# Tuning a minibinder against histidyl-tRNA synthetase

The target is a Bacteroidota protein annotated as histidyl-tRNA synthetase, possibly a single domain of it. Its binding site spans a β-sheet and neighbouring helices and loops.

Target sequence: MEYKRLSTEQFEALHQEFATFLAANSIDKKEWDQLKNQDSPQAENILDGFSDLVWNDVLSKNLFIEHLNPQHLFLFECLDEQMNLVLVKSEDKTKDFTSPDGFKWLEANLQSDSITLFQSQKKYQNRNHDIFDLIQKGARITEGTYFKSITSFLSNPS

The starting binder, 65 residues long: GLKVITVDPENPENSPAGITLFEYPEEVAKSEGDDYERNREAAIEQAILRAIAEARGLTLEEYLQ

Modelled complex:
Amino acid sequence: MEYKRLSTEQFEALHQEFATFLAANSIDKKEWDQLKNQDSPQAENILDGFSDLVWNDVLSKNLFIEHLNPQHLFLFECLDEQMNLVLVKSEDKTKDFTSPDGFKWLEANLQSDSITLFQSQKKYQNRNHDIFDLIQKGARITEGTYFKSITSFLSNPS
Amino acid sequence: GLKVITVDPENPENSPAGITLFEYPEEVAKSEGDDYERNREAAIEQAILRAIAEARGLTLEEYLQ
């Protein structure tokens, strides 16, 4: 298993997709019920295989992932061949990047003496595993609004 | 003005913040304290919720309505 087994609730939510997976593997409903009811190792392998398929579908897209705390924004752009990072670090403990107004303040105050931006890039060892490792540490998939805003400012400084 | 530092991923020790940018440094993990495990679990769950929403032709935001 490459990633993480889906929960029972997640399997229920994806039951039509799981039925399609079984059919693609030449397993009909009767055979599946027998494998499951026998607690067979093959049933566990099928559940793991579907879970890995779902994770690979999620991870194979061009993604943005982010990890925010009050003083740091870790902003990742996950491209095909490399991952781009922008880190925003603040020494101003009166501003909280996790609050609704914190990012708005940041956008208006990127040139503040309390703010430092770090940028970097890294080629993957294994793209989907590398992204999954960050998600397992608390990085969330996003629409990339924060990454795009910060990098746009770097391209067109006021 | 604006302070931007480019960090060589092959030499992360040269980072002024002392941070390995792609591996989450120990200092950041400590700052999350008791929230670390909850944030990790939420990130994993949200990733799969996006797959579920997509299967229904919805954005995550629409699905969580």

All structures here are modelled, and every verdict on binding is a prediction from those models, not a measurement.

At the start, a binder strand pairs with the target's strand around L117 and Q119. The binder's first helix lies across the sheet near target F74 and L85, and its second runs past target W55 and I141. Each step mutates the best design so far, called the template. Mutated positions always belong to the binder.

## 1. T6→E and E45→D

With T6→E and E45→D, computed binding stays about level. On the binder's strand, glutamate still touches target Q119 but loses threonine's hydrogen bond to it. Position 45 only grazes target Q10 either way. The hydrogen bond seems dispensable, and the template stays.

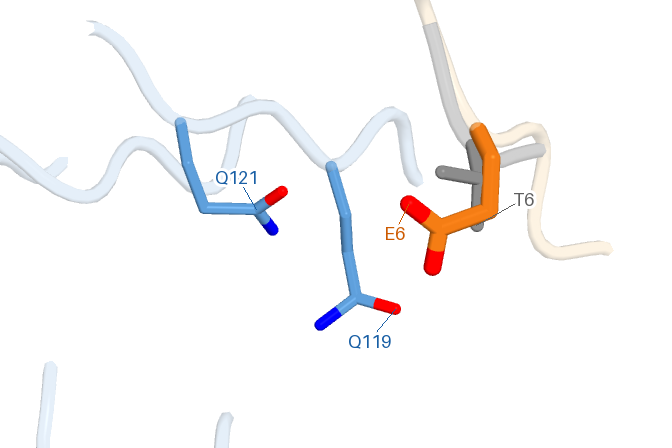
T6→E beside target Q119 and Q121, with the old side chain gray, the new one orange and target residues blue. Only one of the repeated predictions is pictured each time, with dashes for its possible hydrogen bonds; the text counts only contacts that most of the models share.

## 2. I19→V and E23→Q

The pair I19→V and E23→Q performs much like the template in silico. Shortening loop residue 19 removes a marginal touch with target L87, while position 23 has no lasting contact, charged or neutral. Both appear peripheral, and neither mutation is kept.

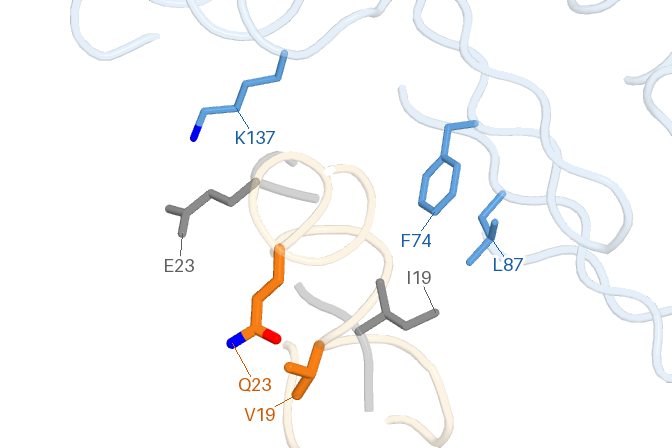
I19→V and E23→Q, with target F74, L87 and K137.

## 3. F22→H

F22→H is roughly equivalent by the score and is not adopted. In the first helix, phenylalanine lies against target F76, M83, L85 and S120 through K122. The smaller, more polar histidine retains only K122. Evidently a residue can touch a broad surface without being essential to the prediction.

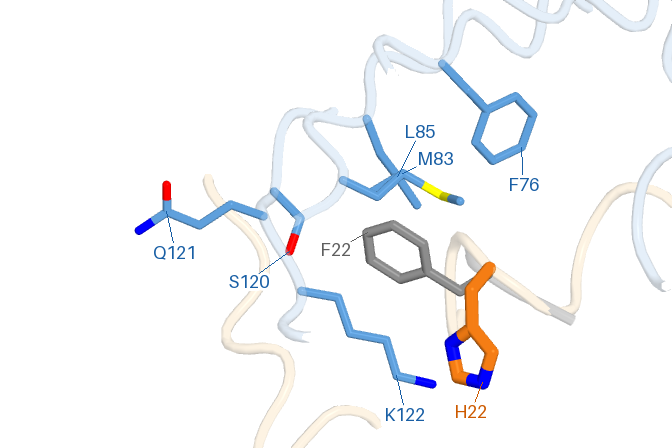
F22→H among target F76, M83, L85, S120, Q121 and K122.

## 4. A47→L

A47→L is predicted to weaken binding greatly. Alanine in the second helix rests against target W55. Leucine reaches V58, I135 and I141 as well, but binder A43 loses target I135 and binder I44 loses target K4. The likely explanation is crowding: a larger side chain on a close-fitting face can push its helix out of place. Alanine stays.

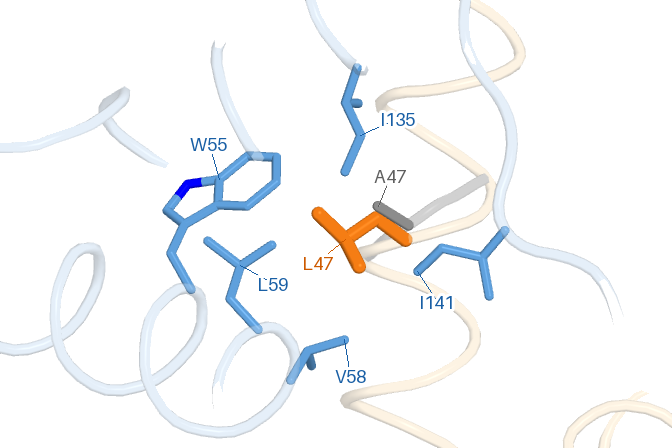
A47→L with target W55, V58, L59, I135 and I141.

## 5. E27→L and R50→Y

Together, E27→L and R50→Y outperform the template in silico by a wide margin. In the second helix, arginine forms a salt bridge with target E143 and a hydrogen bond to the backbone of I141. Tyrosine gives these up, hydrogen-bonds to E143 and keeps the side-chain contact with I141. A ring with a polar tip may suit this mixed surface.

Position 27 makes no sustained target contact before or after, though leucine could affect the first helix itself. The credit cannot be divided, and both mutations enter the template.

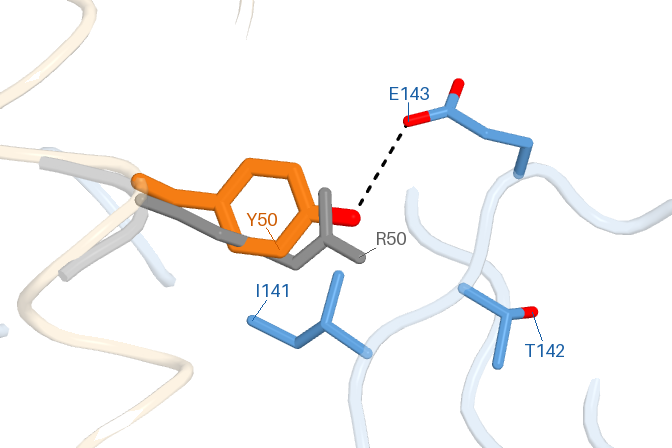
R50→Y beside target I141, T142 and E143.

## 6. L21→Y

Computed binding goes down sharply with L21→Y. From the first helix, leucine nestles against target L85, F118, Q119 and S120. Tyrosine keeps L85 but trades the others for K122, and binder P16 loses target K89 and F118. The bulky ring probably does not fit here and disturbs its neighbours. Leucine is retained.

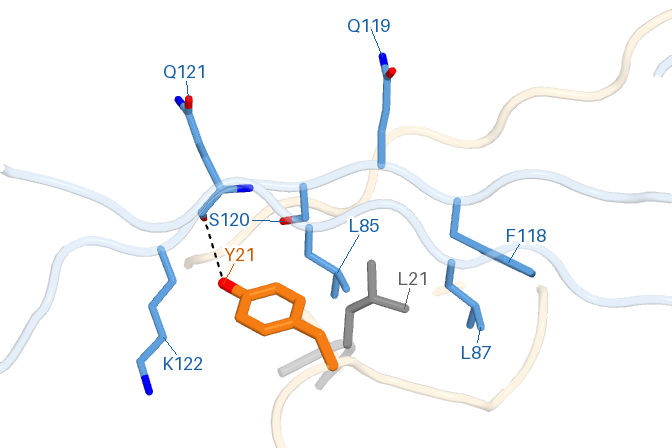
L21→Y with target L85, L87 and F118 through K122.

## 7. K3→L and Y24→V

The combination of K3→L and Y24→V is far inferior by the score and is discarded. On the strand, leucine preserves backbone pairing with target L117 but loses lysine's hydrogen bond to the D113 backbone. In the first helix, valine keeps target F74 but gives up tyrosine's contact with L87 and hydrogen bond to H72. Each mutation removes a polar interaction, so either could be responsible.

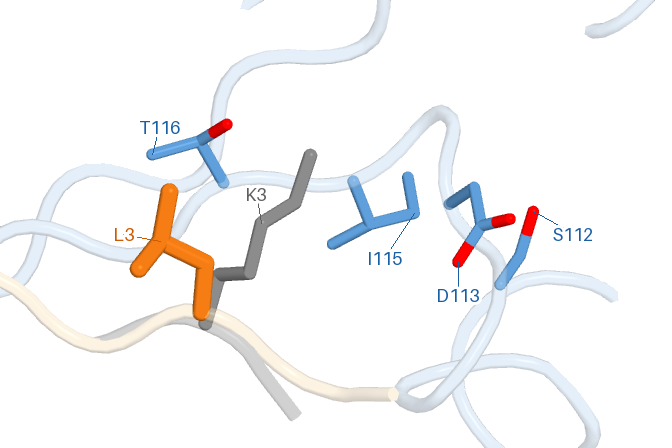
K3→L near target S112, D113, I115 and T116.

## 8. F22→K and A51→S

F22→K with A51→S underperforms badly in silico, leaving the template unchanged. Lysine holds none of phenylalanine's contacts, and binder L21 loses target F118. Serine, like alanine, only brushes target V54 and V58. Since histidine is tolerated at 22, losing phenylalanine is an unlikely explanation by itself. A positive charge near target K122 may hurt, as may a hydroxyl beside those valines.

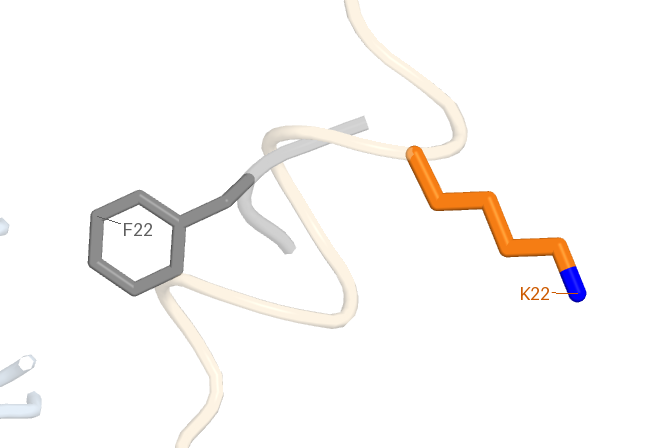
F22→K, with the old binder superimposed on the new pose and no target residue near enough to draw.

## 9. I5→A and P16→W

A large fall in computed binding follows I5→A and P16→W. Alanine maintains the strand's backbone hydrogen bonds to target L117 and Q119 but no longer reaches T116. In the loop, proline touches target K89 and F118, whereas tryptophan meets L85 instead. Thinner strand packing or a reshaped loop could each explain the loss. Neither mutation is carried forward.

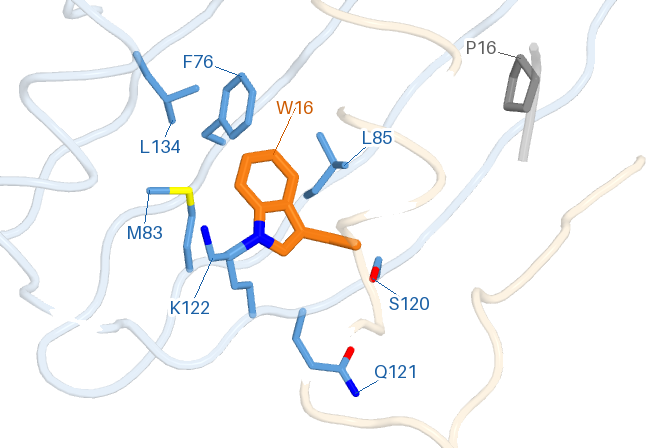
P16→W, with the old binder overlaid on the new pose, near target F76, M83, L85, S120 through K122 and L134.

## 10. P25→I

P25→I is predicted to strengthen binding. Proline in the first helix contacts target F74 and F76, and isoleucine adds H67 and L134. A branched hydrocarbon plausibly covers this aromatic patch better, and replacing proline also restores a backbone NH that may steady the helix. This single mutation earns the credit and joins the template.

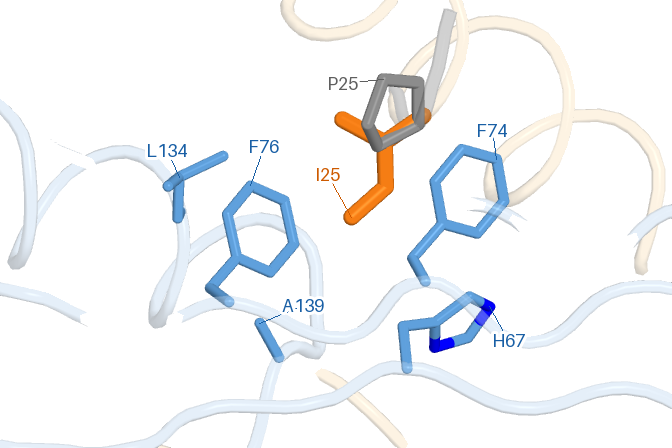
P25→I against target H67, F74, F76, L134 and A139.

## 11. K3→R and A55→I

K3→R and A55→I leave computed binding essentially unchanged. Arginine preserves the hydrogen bond to the target's D113 backbone and adds one to T116, suggesting that either long, basic residue serves here. Isoleucine, in the second helix, touches target E17 just as alanine does. The template stands.

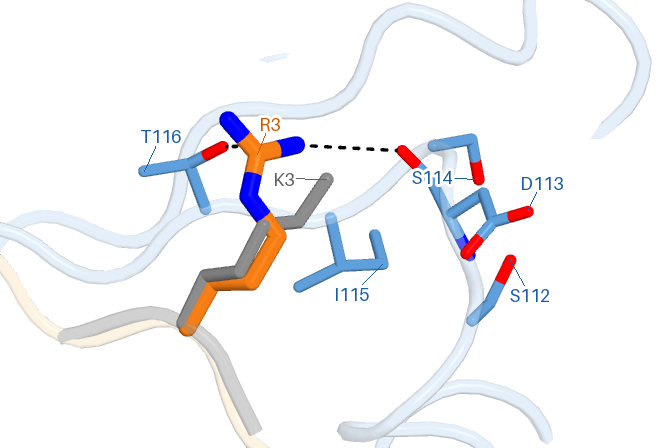
K3→R alongside target S112 through T116.

## 12. V7→A and V28→A

The double mutation V7→A and V28→A is inferior by the score. Strand residue 7 keeps its backbone hydrogen bonds to target Q119 and S120 but loses contact with F118. In the first helix, residue 28 keeps target F74 but loses H72. Reduced cover over these rings probably costs something, though the two effects cannot be separated. Both valines remain.

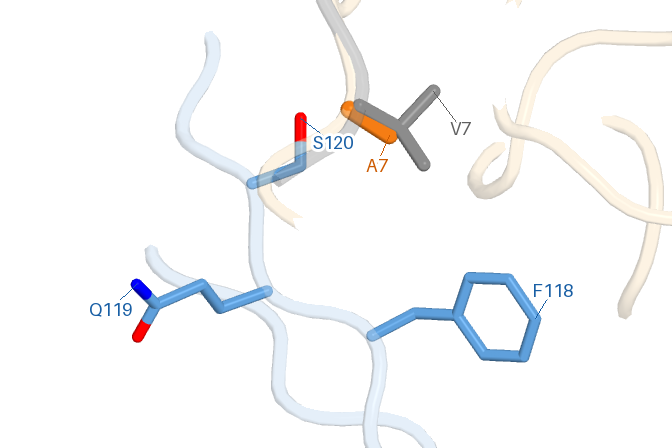
V7→A beside target F118, Q119 and S120.

## 13. F22→N and N39→P

In silico, F22→N with N39→P is on a par with the template, which is kept. Asparagine abandons phenylalanine's broad contact and merely skims target K122, again suggesting that position 22 needs no large hydrophobic group. Residue 39, in the second helix, hardly meets target G138 in either form.

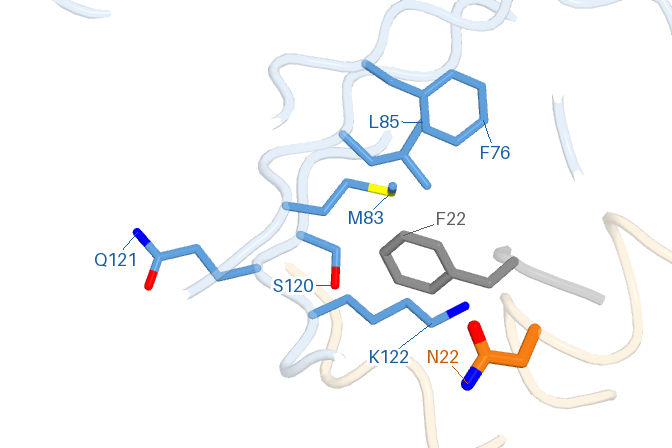
F22→N with target F76, M83, L85 and S120 through K122.

## 14. F22→R and I52→F

Binding is predicted to weaken severely with F22→R and I52→F, so both are dropped. Arginine, like lysine before it, finds no stable target contact. In the second helix, phenylalanine keeps isoleucine's contacts with target A13 and L14 and adds Q10. Positive charge at 22 is again a suspect, but crowding at 52 could equally be the cause.

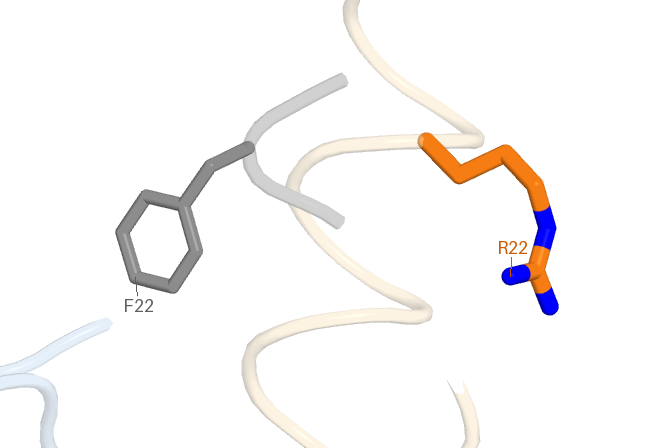
F22→R, with the old binder placed on the new pose and no target residue within drawing range.

## 15. P9→K and I25→V

Computed binding holds steady with P9→K and I25→V. Loop residue 9 moves from grazing target S120 and Q121 to touching K122. Valine keeps target H67, F74 and F76 but falls short of L134. Unless lysine compensates, reaching L134 is probably not what makes isoleucine better than proline. The template keeps P9 and I25.

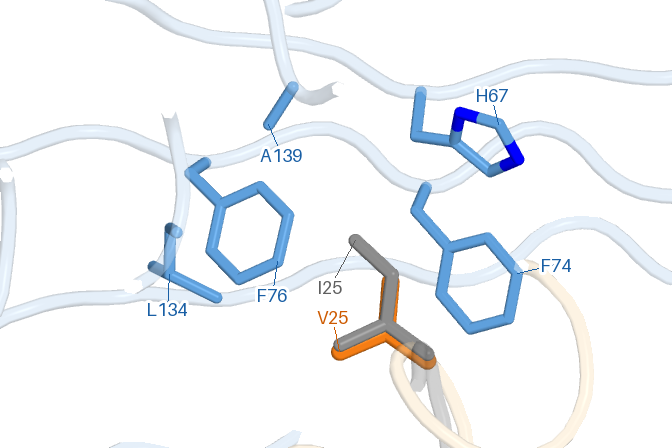
I25→V with target H67, F74, F76, L134 and A139.

## 16. Y36→F

By the score, Y36→F makes no real difference. Both rings lie against target K137 from the second helix, so the tyrosine hydroxyl appears to contribute little. The mutation is not taken up.

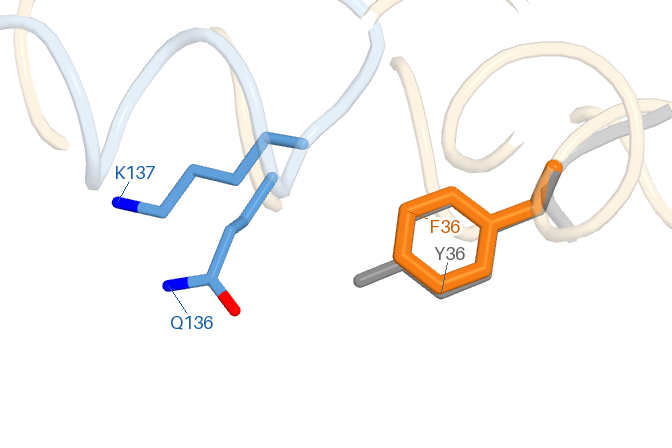
Y36→F next to target Q136 and K137.

## 17. L21→P and Q46→N

L21→P with Q46→N roughly matches the template in silico and does not replace it. Proline retains target L85 but loses F118, Q119 and S120, while asparagine preserves glutamine's hydrogen bond to the target's I141 backbone. Tyrosine at 21 loses those same contacts and fares much worse, which points to its bulk as the problem.

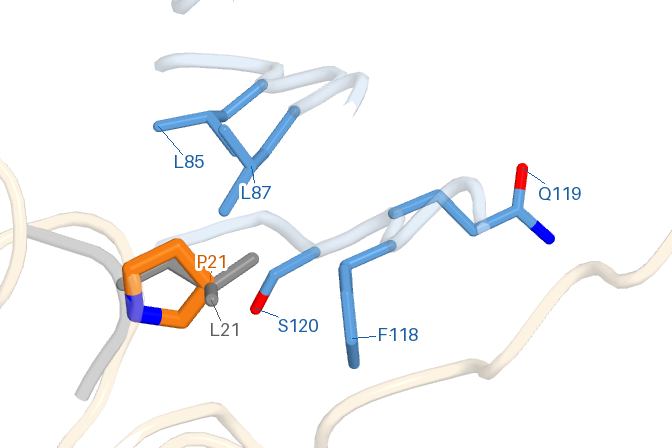
L21→P with target L85, L87, F118, Q119 and S120.

## What the target asks of a binder

The best design comes from step 10. It carries P25→I, E27→L and R50→Y, is far superior to the start by the score, and has a confidently predicted interface.

Final sequence: GLKVITVDPENPENSPAGITLFEYIELVAKSEGDDYERNREAAIEQAILYAIAEARGLTLEEYLQ

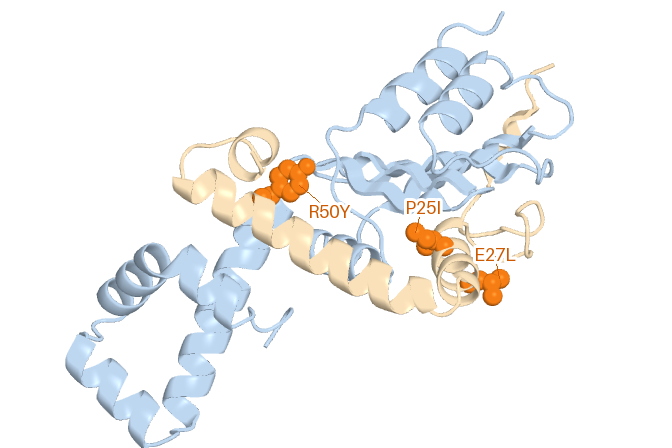
The final complex, with the target pale blue, the binder pale orange and side chains that differ from the start as orange spheres.

The predictions favor a binder strand paired with target L117 and Q119, with lysine or arginine at 3 and branched hydrophobic residues at 5 and 7 against F118. Over the sheet, they favor isoleucine, or probably valine, at binder 25 against target F74 and F76, flanked by Y24 and V28, with P16 in the preceding loop. Apart from isoleucine at 25, these preferences rest on paired mutations.

In the second helix, the models prefer a small alanine at 47 against target W55. They also favor tyrosine at 50 beside target I141 and E143, tested only together with leucine at 27.

The clearest things to avoid are a bulky aromatic at binder 21 and added bulk at 47. Position 22 tolerates histidine or asparagine, but lysine and arginine appear only in designs predicted to bind much more weakly, as do serine at 51 and phenylalanine at 52. Here, fit seems to matter more than how much surface a side chain touches.